# Mutating an antibody Fv against HypA

The target was the hydrogenase maturation factor HypA from Cyanophyceae.

Target sequence: MHELSLMDAVREQALEQAALHGAGRITAITLRVGSLAGVEIEALRLAHTVVMAGTIAAGSRLEIEAVSSECLCAACEQPFAARDGCCECPRCGRISRELLRGRELQLTSLDLD

Starting heavy (HC) and light (LC) chains, each numbered sequentially: VH: EVKLLESGPGLVAPSESLSITCTISGFSLSKYDFSWIRQPPGKGLEWLGVIEDNGKTFFNSLFKSRLSITRDNSKSQVFLEMDSLQTDDTAMYYCAKNNGNGEAHYWGQGTSVTVSS VL: EIVMTQSPKFMSTSIGDRVNITCKATQNTLNQVTWYQQKPGQSPQALIFLASSRHTGVPARFTGSGSGTDFTLTINNVKSEDLADYFCLQSFNIPLTFGSGTKLEIK

The predicted pose of the binder on its target:
């Protein structure tokens, strides 16, 4: 399961950071997740519960900044939402090659006690 | 065509503040995220932080207490401010336009900053 | 933070050769790895994103490979214009961190 493997990587980093800072608890984990990152957000929430169980991150908050995908149409000079990864401009029909956002997959912060 | 041009003071005395302006031309900046990166002489690159299109920022924790990143879409500018400079803050400072993966993709030419008495 | 250990620091090669530059991460990067080229006197330019995808306009002789913690940039059929510093970046964990760089010289 891709979301479980992702959350395993998050746990590895969170536990290492807690150890480096001498923290006894991880109270929050913040992720930035683009809609084109290939990740289901509700599956991530389930994976978080399962993967963090029995660790100092058990019961931590999972904060997800969901990033909607957008492309820029060079001809129209206007952003538009990417549909199913397709950057076809709804105004002129041209295909944009410029993705403004939507593929992000980042661990952005940890709250430690 | 996209251009980013950094403009800074060149020389700064220790303990003083640095202000660098990134001026963007060739596109509307309001849609993009921007990163600041620096390169000390003879050393590798250091990521300083990012400002998102909506004004939200993330900073490298090593610099977080000293950094401010702001933007003014009406002037087509992004700003880096850094307090309490020391000689090891001497570096080439770059602004960069992020792509849809959240990484610095198109970089400015950089501006050299020397911190010296 | 994730440390990116890049090797070699310096490489001298001949036109037509194949060159491998490696980055090793201290932790899983989820393949959020970018390779940059910085020619003398220029700002960095992105070559490869997501470990293996070429940016538009990048010659096919540049390829990225690897996964997890071990990544390689391969330059096939080296040309004189490939004289540059090369470095990797991980963008999974804030702060974003760069490899220390590889200086490629052409004999």
């Amino acid at each position: 399961m891709h979301e479980l493997s992702l959350m395993d990587a998050v746990r590895e980093q969170a536990l290492e950071q807690a150890a480096l800072h001498g923290a006894g608890r991880i109270t929050a984990i913040t992720l930035r997740v683009g809609s084109l990152a290939g990740v289901e957000i509700e599956a991530l929430r389930l994976a978080h519960t399962v993967v963090m169980a029995g660790t100092i991150a058990a019961g931590s908050r999972l904060e997800i900044e969901a990033v909607s995908s957008e492309c820029l149409c060079a001809a129209c000079e206007q952003p538009f939402a990417a549909r199913d990864g397709c950057c076809e401009c709804p105004r002129c029909g041209r295909i944009s090659r410029e993705l403004l956002r939507g593929r992000e997959l980042q661990l952005t912060s940890l709250d430690l006690d | 065509e996209v251009k980013l041009l950094e403009s800074g003071p060149g020389l700064v005395a220790p303990s003083e503040s640095l202000s660098i302006t990134c001026t963007i031309s060739g596109f509307s900046l309001s849609k993009y995220d921007f990163s600041w990166i620096r390169q000390p002489p003879g050393k590798g690159l250091e990521w300083l932080g990012v400002i998102e299109d909506n004004g939200k920022t993330f900073f490298n924790s090593l610099f977080k207490s000293r950094l401010s990143i702001t933007r003014d879409n009406s002037k087509s500018q992004v700003f880096l401010e850094m307090d309490s400079l020391q000689t090891d803050d001497t570096a080439m400072y770059y602004c960069a336009k992020n792509n849809g993966n959240g990484e610095a993709h198109y970089w400015g030419q950089g501006t050299s900053v020397t911190v010296s008495s | 933070e994730i440390v990116m250990t890049q090797s070699p620091k310096f490489m001298s090669t001949s036109i037509g050769d194949r060159v491998n530059i490696t980055c090793k991460a201290t932790q899983n990067t989820l393949n959020q790895v970018t390779w940059y080229q910085q020619k003398p006197g220029q700002s960095p330019q992105a070559l490869i994103f997501l470990a293996s995808s070429r940016h538009t306009g990048v010659p096919a002789r540049f390829t990225g490979s690897g996964s997890g913690t071990d990544f390689t940039l391969t330059i096939n059929n080296v040309k004189s214009e490939d004289l540059a510093d090369y470095f990797c970046l991980q963008s999974f964990n804030i702060p974003l961190t760069f490899g220390s760089g590889t200086k490629l010289e052409i004999k």

All structures and effects on binding were computed predictions, not measurements.

## Design 1: HC asparagine 101 to lysine

The predicted interface was less stable after this mutation, so the starting sequence remained the baseline. In CDR-H3, HC Asn101 had only grazed target Arg103 and Glu104. Lysine lay against Arg103, bringing positive charges together, and HC Asp33 lost its salt bridge to target Arg32. Either change may have contributed.

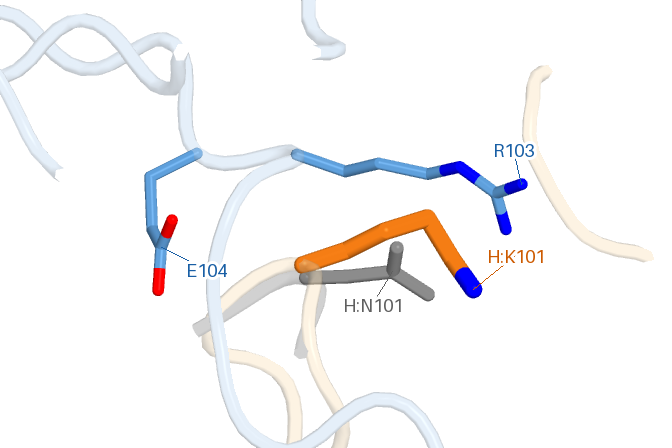
HC asparagine 101 to lysine beside target Arg103 and Glu104, with the old side chain gray, the new one orange and target residues blue. These views use one predicted model apiece and draw its polar contacts as dashes; a bond that most other predictions lack is treated as absent in the text.

## Design 2: HC aspartate 53 to tyrosine, LC serine 91 to arginine, LC proline 95 to leucine

With these mutations, predicted affinity was higher, and all three entered the baseline. In CDR-H2, HC Tyr53 gave up the aspartate's salt bridge to target Arg101 but still rested against that residue, and it removed a negative charge near target Glu70. In CDR-L3, LC Arg91 turned a faint contact into a backbone hydrogen bond with target Gln106, while LC 95 stayed out of contact.

HC Asn101 gained a hydrogen bond to target Arg103. HC Asp33 lost its salt bridges, along with an unfavorable approach to target Glu104. No single mutation could be credited.

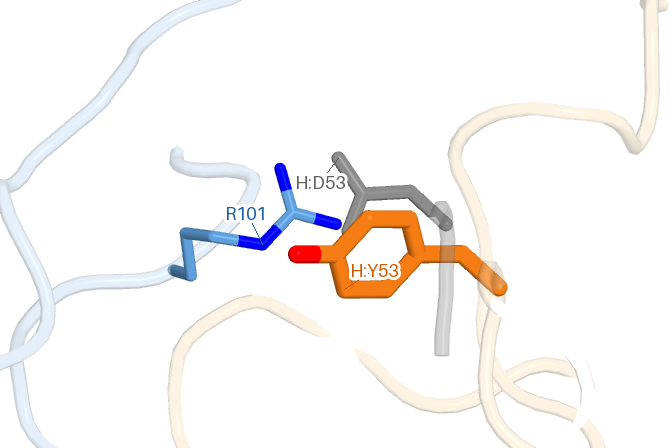
HC aspartate 53 to tyrosine beside target Arg101.

## Design 3: HC tyrosine 32 to glutamate, HC asparagine 101 to serine, LC leucine 30 to arginine

When these went in, predicted affinity fell sharply, and they were dropped. The model found no reliable placement for the binder. In the baseline, HC Tyr32 hydrogen-bonded to target Glu98 and touched Leu100, HC Asn101 bonded to target Arg103, and LC Leu30 covered Leu6 and Ala9 on a target helix. An acid beside Glu98 and a charge on that nonpolar patch were both plausible liabilities.

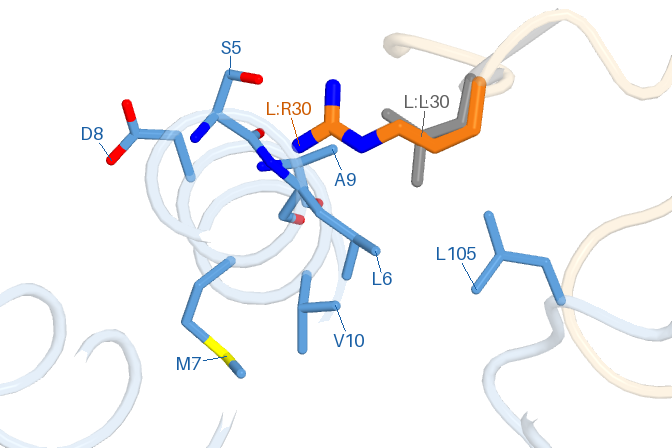
LC leucine 30 to arginine, laid onto the earlier pose near target Leu6, Ala9 and Leu105.

## Design 4: HC tyrosine 32 to arginine, HC phenylalanine 58 to tyrosine, HC glycine 100 to threonine, LC arginine 91 to tryptophan

Predicted affinity showed a steep decline from the baseline, which was kept. HC Arg32 formed a salt bridge with target Glu98, but HC Lys97 lost its own. HC Tyr58 traded contact with target Thr108 for a hydrogen bond to target Arg32, and LC Trp91 kept the backbone bond to target Gln106. HC Thr100 pressed against target loop residues Leu99 to Arg101 without glycine's backbone bond to Leu99, suggesting that a branched side chain fitted poorly.

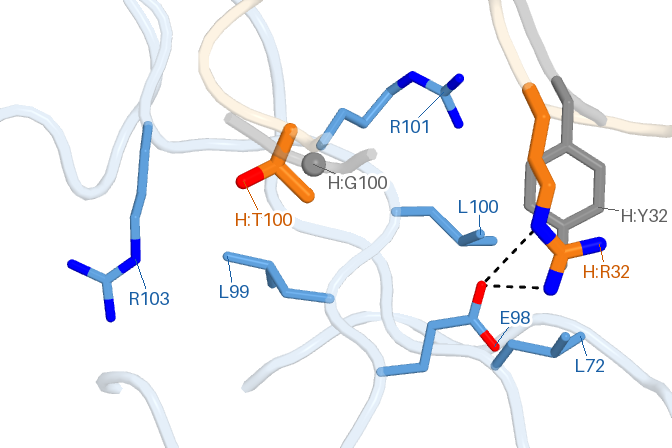
HC glycine 100 to threonine and tyrosine 32 to arginine beside target Glu98 to Arg101.

## Design 5: HC lysine 31 to alanine, HC tyrosine 53 to aspartate, HC glycine 100 to tyrosine, LC arginine 91 to serine

This variant was predicted to bind far less tightly and was discarded. HC Ala31 no longer reached target Leu72 and Pro79. The reversions restored the salt bridge from HC 53 to target Arg101 but removed the bond from LC 91 to target Gln106. HC Tyr100 leaned on target Leu99 and Arg103 and lost glycine's backbone bond, possibly because the ring held the loops apart.

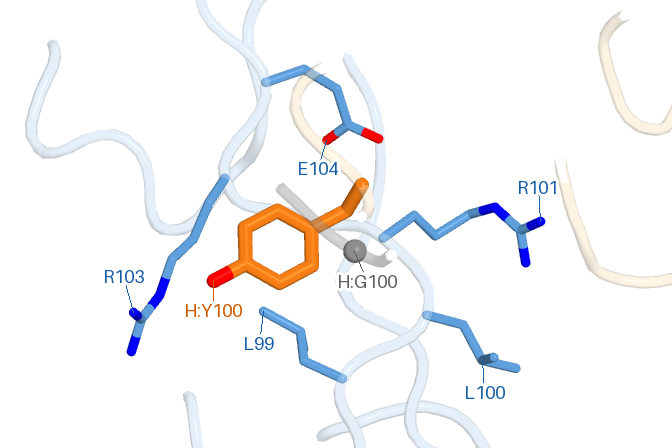
HC glycine 100 to tyrosine beside target Leu99 and Arg103.

## Design 6: HC phenylalanine 58 to tyrosine, LC leucine 50 to isoleucine, LC isoleucine 94 to asparagine

These mutations appeared detrimental to predicted binding and were not kept. HC Tyr58 again left target Thr108 for target Arg32, and LC Ile50 came just within reach of target Arg103. LC Asn94 preserved isoleucine's backbone pairing with target Leu107 and added a hydrogen bond to the Thr108 backbone. However, LC Arg91 and Phe92 both let go of target Gln106, and the new polar contacts may not have repaid that loss.

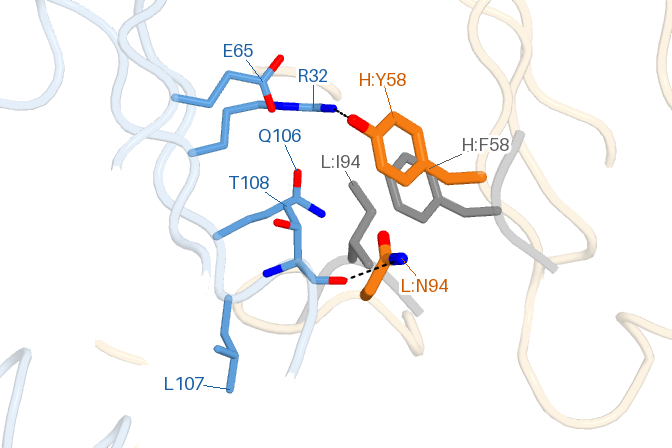
LC isoleucine 94 to asparagine and HC phenylalanine 58 to tyrosine near target Arg32, Leu107 and Thr108.

## Design 7: HC lysine 31 to tyrosine

The modelled interface was more stable, and this design became the baseline. Like lysine, the CDR-H1 tyrosine touched target Leu72, Pro79 and Leu100 and made a backbone hydrogen bond to Arg101. With the partners unchanged, the likely explanation was that a broad ring suited this nonpolar patch better than a flexible, charged chain. LC Phe92 also gained contact with target Leu105.

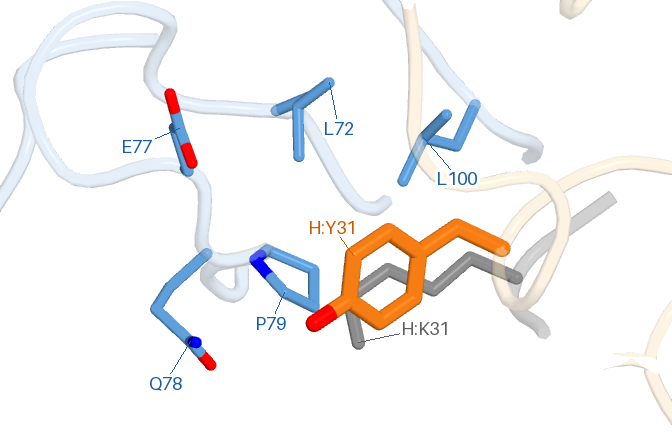
HC lysine 31 to tyrosine among target Leu72, Pro79 and Leu100.

## Design 8: LC isoleucine 94 to methionine

With methionine in place, expected affinity was essentially unchanged, so isoleucine stayed. Both residues paired through the backbone with target Leu107 and touched Thr108, so the site seemed to tolerate either nonpolar shape. LC Phe92 shifted from target Leu105 and Gln106 toward Val10 without evident net effect.

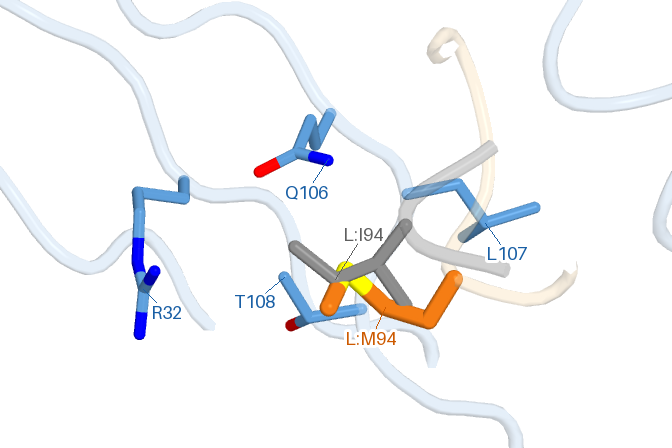
LC isoleucine 94 to methionine beside target Leu107 and Thr108.

## Design 9: HC lysine 56 to arginine, LC serine 53 to aspartate, LC arginine 91 to serine

Predicted affinity held when these were introduced, and the baseline stood. HC Arg56 added a salt bridge to target Glu65 but, like lysine, sat near the positive target Arg32. LC 53 remained out of contact. LC Ser91 retained the backbone bond to target Gln106, showing that this bond did not require arginine.

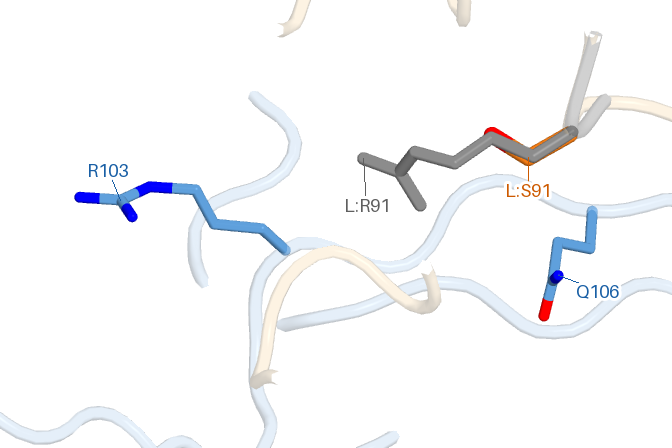
LC arginine 91 to serine near target Arg103 and Gln106.

## Design 10: HC lysine 56 to asparagine, HC glycine 100 to leucine, LC isoleucine 94 to arginine

Predicted affinity dropped far below the baseline, and the mutations were set aside. No dependable pose emerged. HC Lys56 had been near target Arg32, while HC Gly100 and LC Ile94 had paired with the backbones of target Leu99 and Leu107. Added bulk or charge could have disturbed those pairings, but the cause remained unresolved.

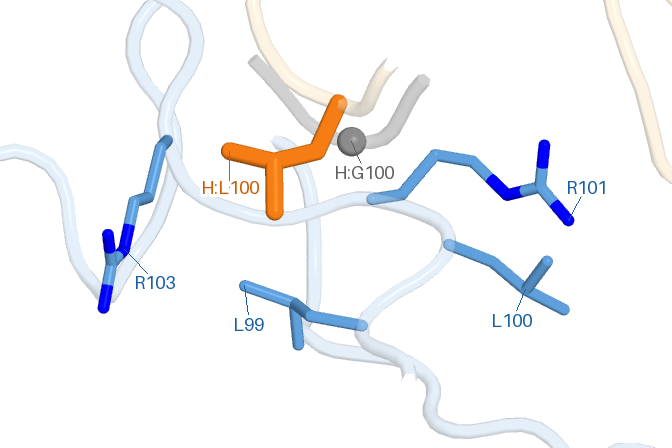
HC glycine 100 to leucine near target Leu99 to Arg101 and Arg103.

## Design 11: HC histidine 105 to aspartate

This variant was predicted to bind about as tightly as the baseline and was not adopted. Neither CDR-H3 side chain had a lasting contact with the target. HC Lys97 lost its salt bridge to target Glu98, suggesting that this bridge contributed little.

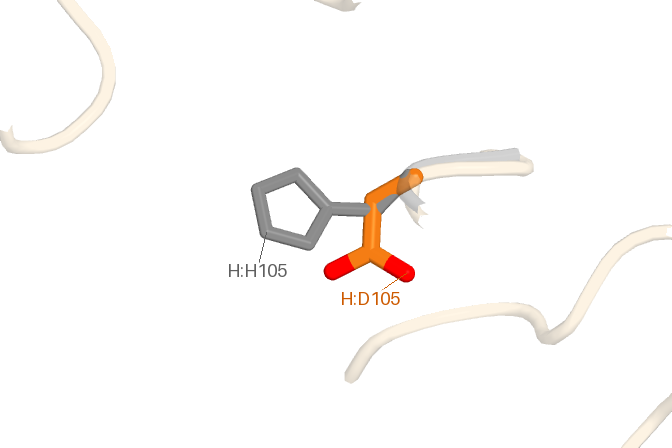
HC histidine 105 to aspartate, with no target residue close enough to draw.

## Design 12: HC tyrosine 32 to arginine, HC glutamate 52 to valine, HC glycine 100 to valine

These mutations appeared strongly detrimental to predicted binding and were discarded. HC Arg32 formed a salt bridge with target Glu98 but lost tyrosine's contact with Leu100. HC Val52 abolished the salt bridge to target Arg32. HC Val100 lay along the target loop, its backbone bond moving from Leu99 to Arg103, and HC Asn101 and LC Arg91 lost their hydrogen bonds. The wider loop contact apparently could not offset these losses.

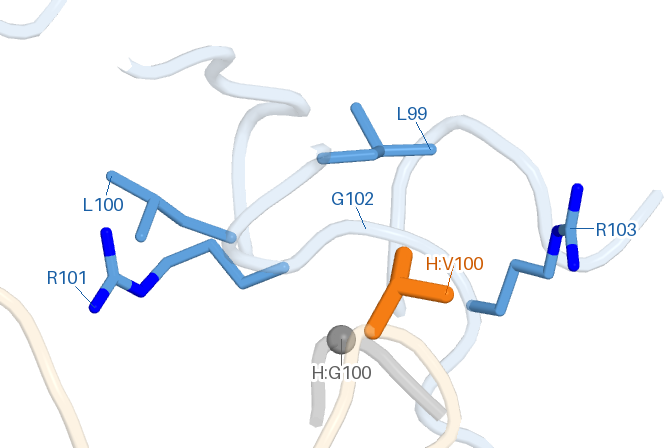
HC glycine 100 to valine beside target Leu99 to Arg103.

## Design 13: HC lysine 56 to phenylalanine, HC phenylalanine 58 to leucine, LC leucine 30 to serine, LC phenylalanine 92 to leucine

The modelled interface was much less stable, and the baseline was retained. HC Phe56 only skimmed target Arg32, and HC Leu58 settled against target Thr108. LC Ser30 lost target Ala9, while LC Leu92 lost target Gln13, Gln106 and the backbone pairing with Leu107. LC Gln27 and Asn28 also released the target helix, so the smaller side chains may have loosened the whole LC contact.

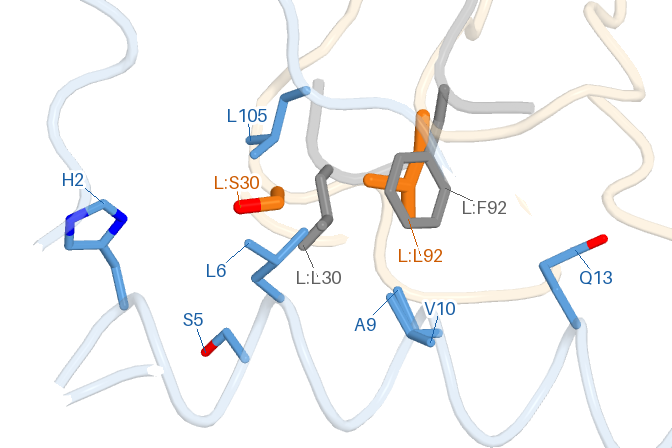
LC phenylalanine 92 to leucine and leucine 30 to serine near target Leu6, Ala9, Gln13 and Leu105.

## Design 14: HC lysine 56 to leucine, HC lysine 97 to histidine, HC glycine 100 to isoleucine, LC arginine 91 to lysine

Once these were in the sequence, computed affinity was far lower, and none was kept. LC Lys91 preserved the backbone bond to target Gln106, but all the mutated HC positions lost contact. The salt bridge to target Glu98, the pairing with Leu99 and the neighboring bond to Arg103 disappeared, consistent with bulky HC Ile100 displacing CDR-H3.

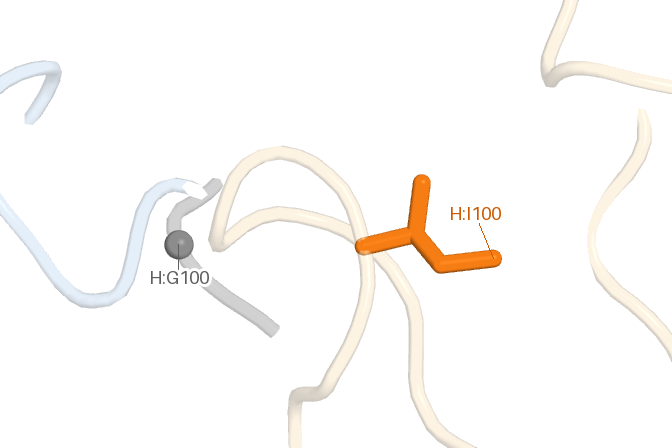
HC glycine 100 to isoleucine, with the old binder laid onto the new pose and no target residue close enough to draw.

## Design 15: HC glycine 100 to asparagine, LC asparagine 28 to histidine, LC leucine 30 to tryptophan, LC isoleucine 94 to valine

With this set added, predicted affinity fell, and the baseline stood. LC His28 still touched target Ala9, and LC Val94 still paired with target Leu107. LC Trp30 spread over target His2, Ser5, Leu6 and Leu105 but left Ala9. HC Asn100 reached the target Leu99 backbone through its side chain instead of its main chain. HC Lys97 and Asn101 lost their polar contacts, perhaps reflecting a shifted CDR-H3.

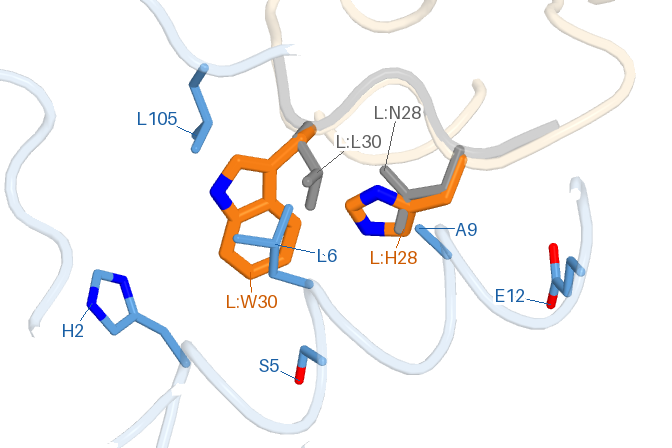
LC leucine 30 to tryptophan and asparagine 28 to histidine near target His2, Leu6, Ala9 and Leu105.

## Design 16: HC tyrosine 31 to phenylalanine, HC tyrosine 53 to arginine, LC phenylalanine 92 to leucine, LC isoleucine 94 to valine

Expected affinity declined from the baseline, and the set was dropped. HC Phe31 reproduced tyrosine's contacts, whereas HC Arg53 placed a positive charge against target Arg101. LC Leu92 kept only its backbone pairing with target Leu107, LC Val94 lost its own, and LC Arg91 released target Gln106. Charge repulsion and weaker strand pairing were both plausible causes.

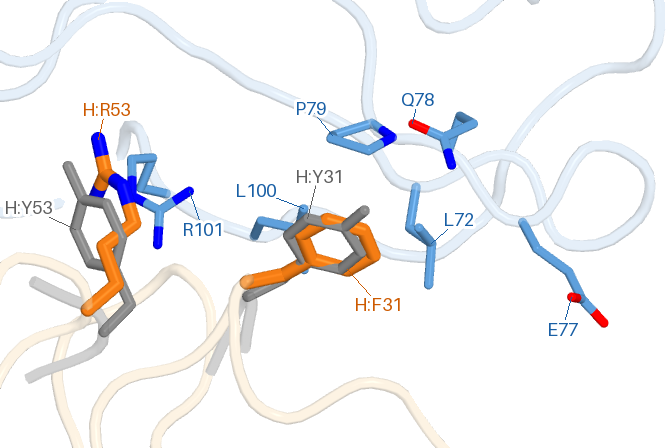
HC tyrosine 31 to phenylalanine and tyrosine 53 to arginine near target Leu72, Pro79, Leu100 and Arg101.

## Design 17: HC lysine 56 to arginine, HC glycine 100 to serine, HC asparagine 101 to alanine, HC alanine 104 to proline

This variant was predicted to bind more tightly and became the baseline. HC Arg56 again formed a salt bridge with target Glu65. HC Ser100 nestled against target Leu99 to Arg101, with its backbone bond moving from Leu99 to Arg103. HC Ala101 exchanged a hydrogen bond for simple contact with target Arg103. HC 104 stayed out of contact, though proline may have stiffened CDR-H3. Small side chains plausibly let the loops fit closely, but no mutation was tested alone.

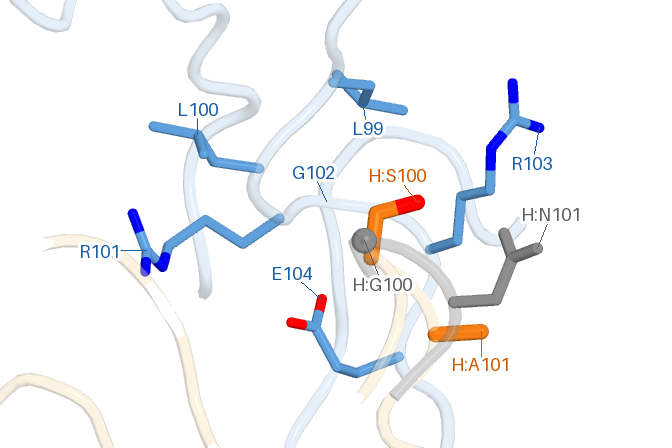
HC glycine 100 to serine and asparagine 101 to alanine beside target Leu99 to Glu104.

## Design 18: LC phenylalanine 92 to tyrosine

The mutation appeared detrimental to predicted binding, so phenylalanine stayed. Tyrosine kept the backbone pairing with target Leu107, but its side chain touched that residue instead of Ala9. LC Asn28 and Asn93 lost hydrogen bonds to target Glu12 and Gln13, suggesting that the added hydroxyl fitted poorly against the helix.

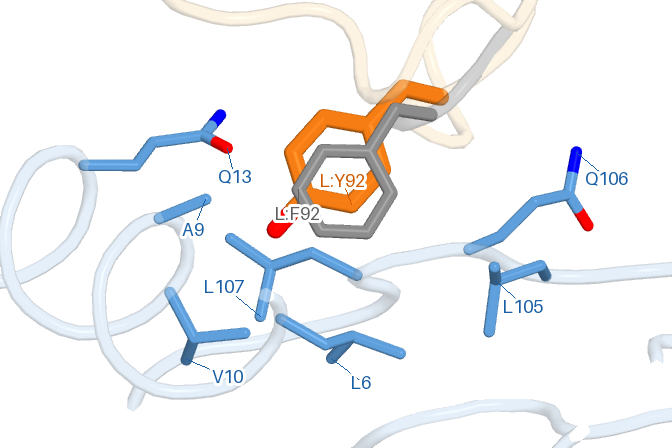
LC phenylalanine 92 to tyrosine near target Ala9, Gln13 and Leu107.

## What the predictions favored against HypA

Design 17 was the best overall, with a confidently modelled interface and far better predicted binding than the start. It carried HC Tyr31, Tyr53, Arg56, Ser100, Ala101 and Pro104, plus LC Arg91 and Leu95.

Final sequence: VH: EVKLLESGPGLVAPSESLSITCTISGFSLSYYDFSWIRQPPGKGLEWLGVIEYNGRTFFNSLFKSRLSITRDNSKSQVFLEMDSLQTDDTAMYYCAKNNSAGEPHYWGQGTSVTVSS VL: EIVMTQSPKFMSTSIGDRVNITCKATQNTLNQVTWYQQKPGQSPQALIFLASSRHTGVPARFTGSGSGTDFTLTINNVKSEDLADYFCLQRFNILLTFGSGTKLEIK

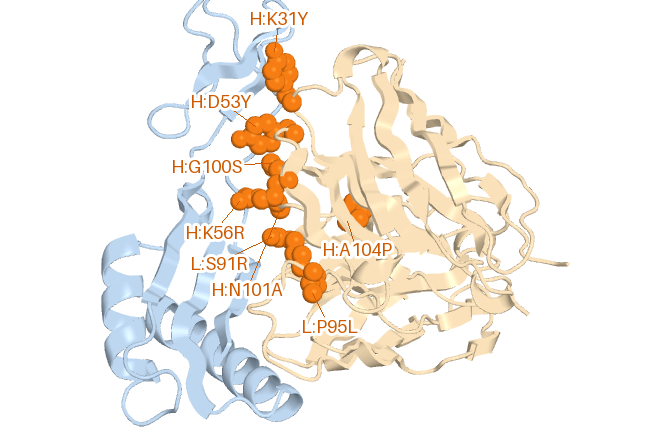
The final complex, with the target pale blue, the binder pale orange and side chains that differ from the start as orange spheres.

On HC, the predictions favored an aromatic ring at 31 over target Leu72, Pro79 and Leu100, the only gain traced to a single mutation. They also favored keeping HC Tyr32 by target Glu98 and HC Tyr53 against target Arg101, with HC Glu52 and Arg56 complementing target Arg32 and Glu65. Against the target loop from Leu99 to Arg103, small residues at HC 100 and 101 fared best. Every design with something larger than serine at HC 100 declined, although all carried other mutations.

On LC, the predictions favored Leu30 and Phe92 against the target helix around Leu6 and Ala9, with Gln27, Asn28 and Asn93 making polar contacts further along it. They also favored backbone bonds from LC 91, 92 and 94 to target Gln106 and Leu107, with isoleucine or methionine at LC 94. Lysine at HC 101 and tyrosine at LC 92 were each disfavored alone. Evidence from combined mutations also argued against charge at HC 32, arginine at HC 53, and leucine at LC 92.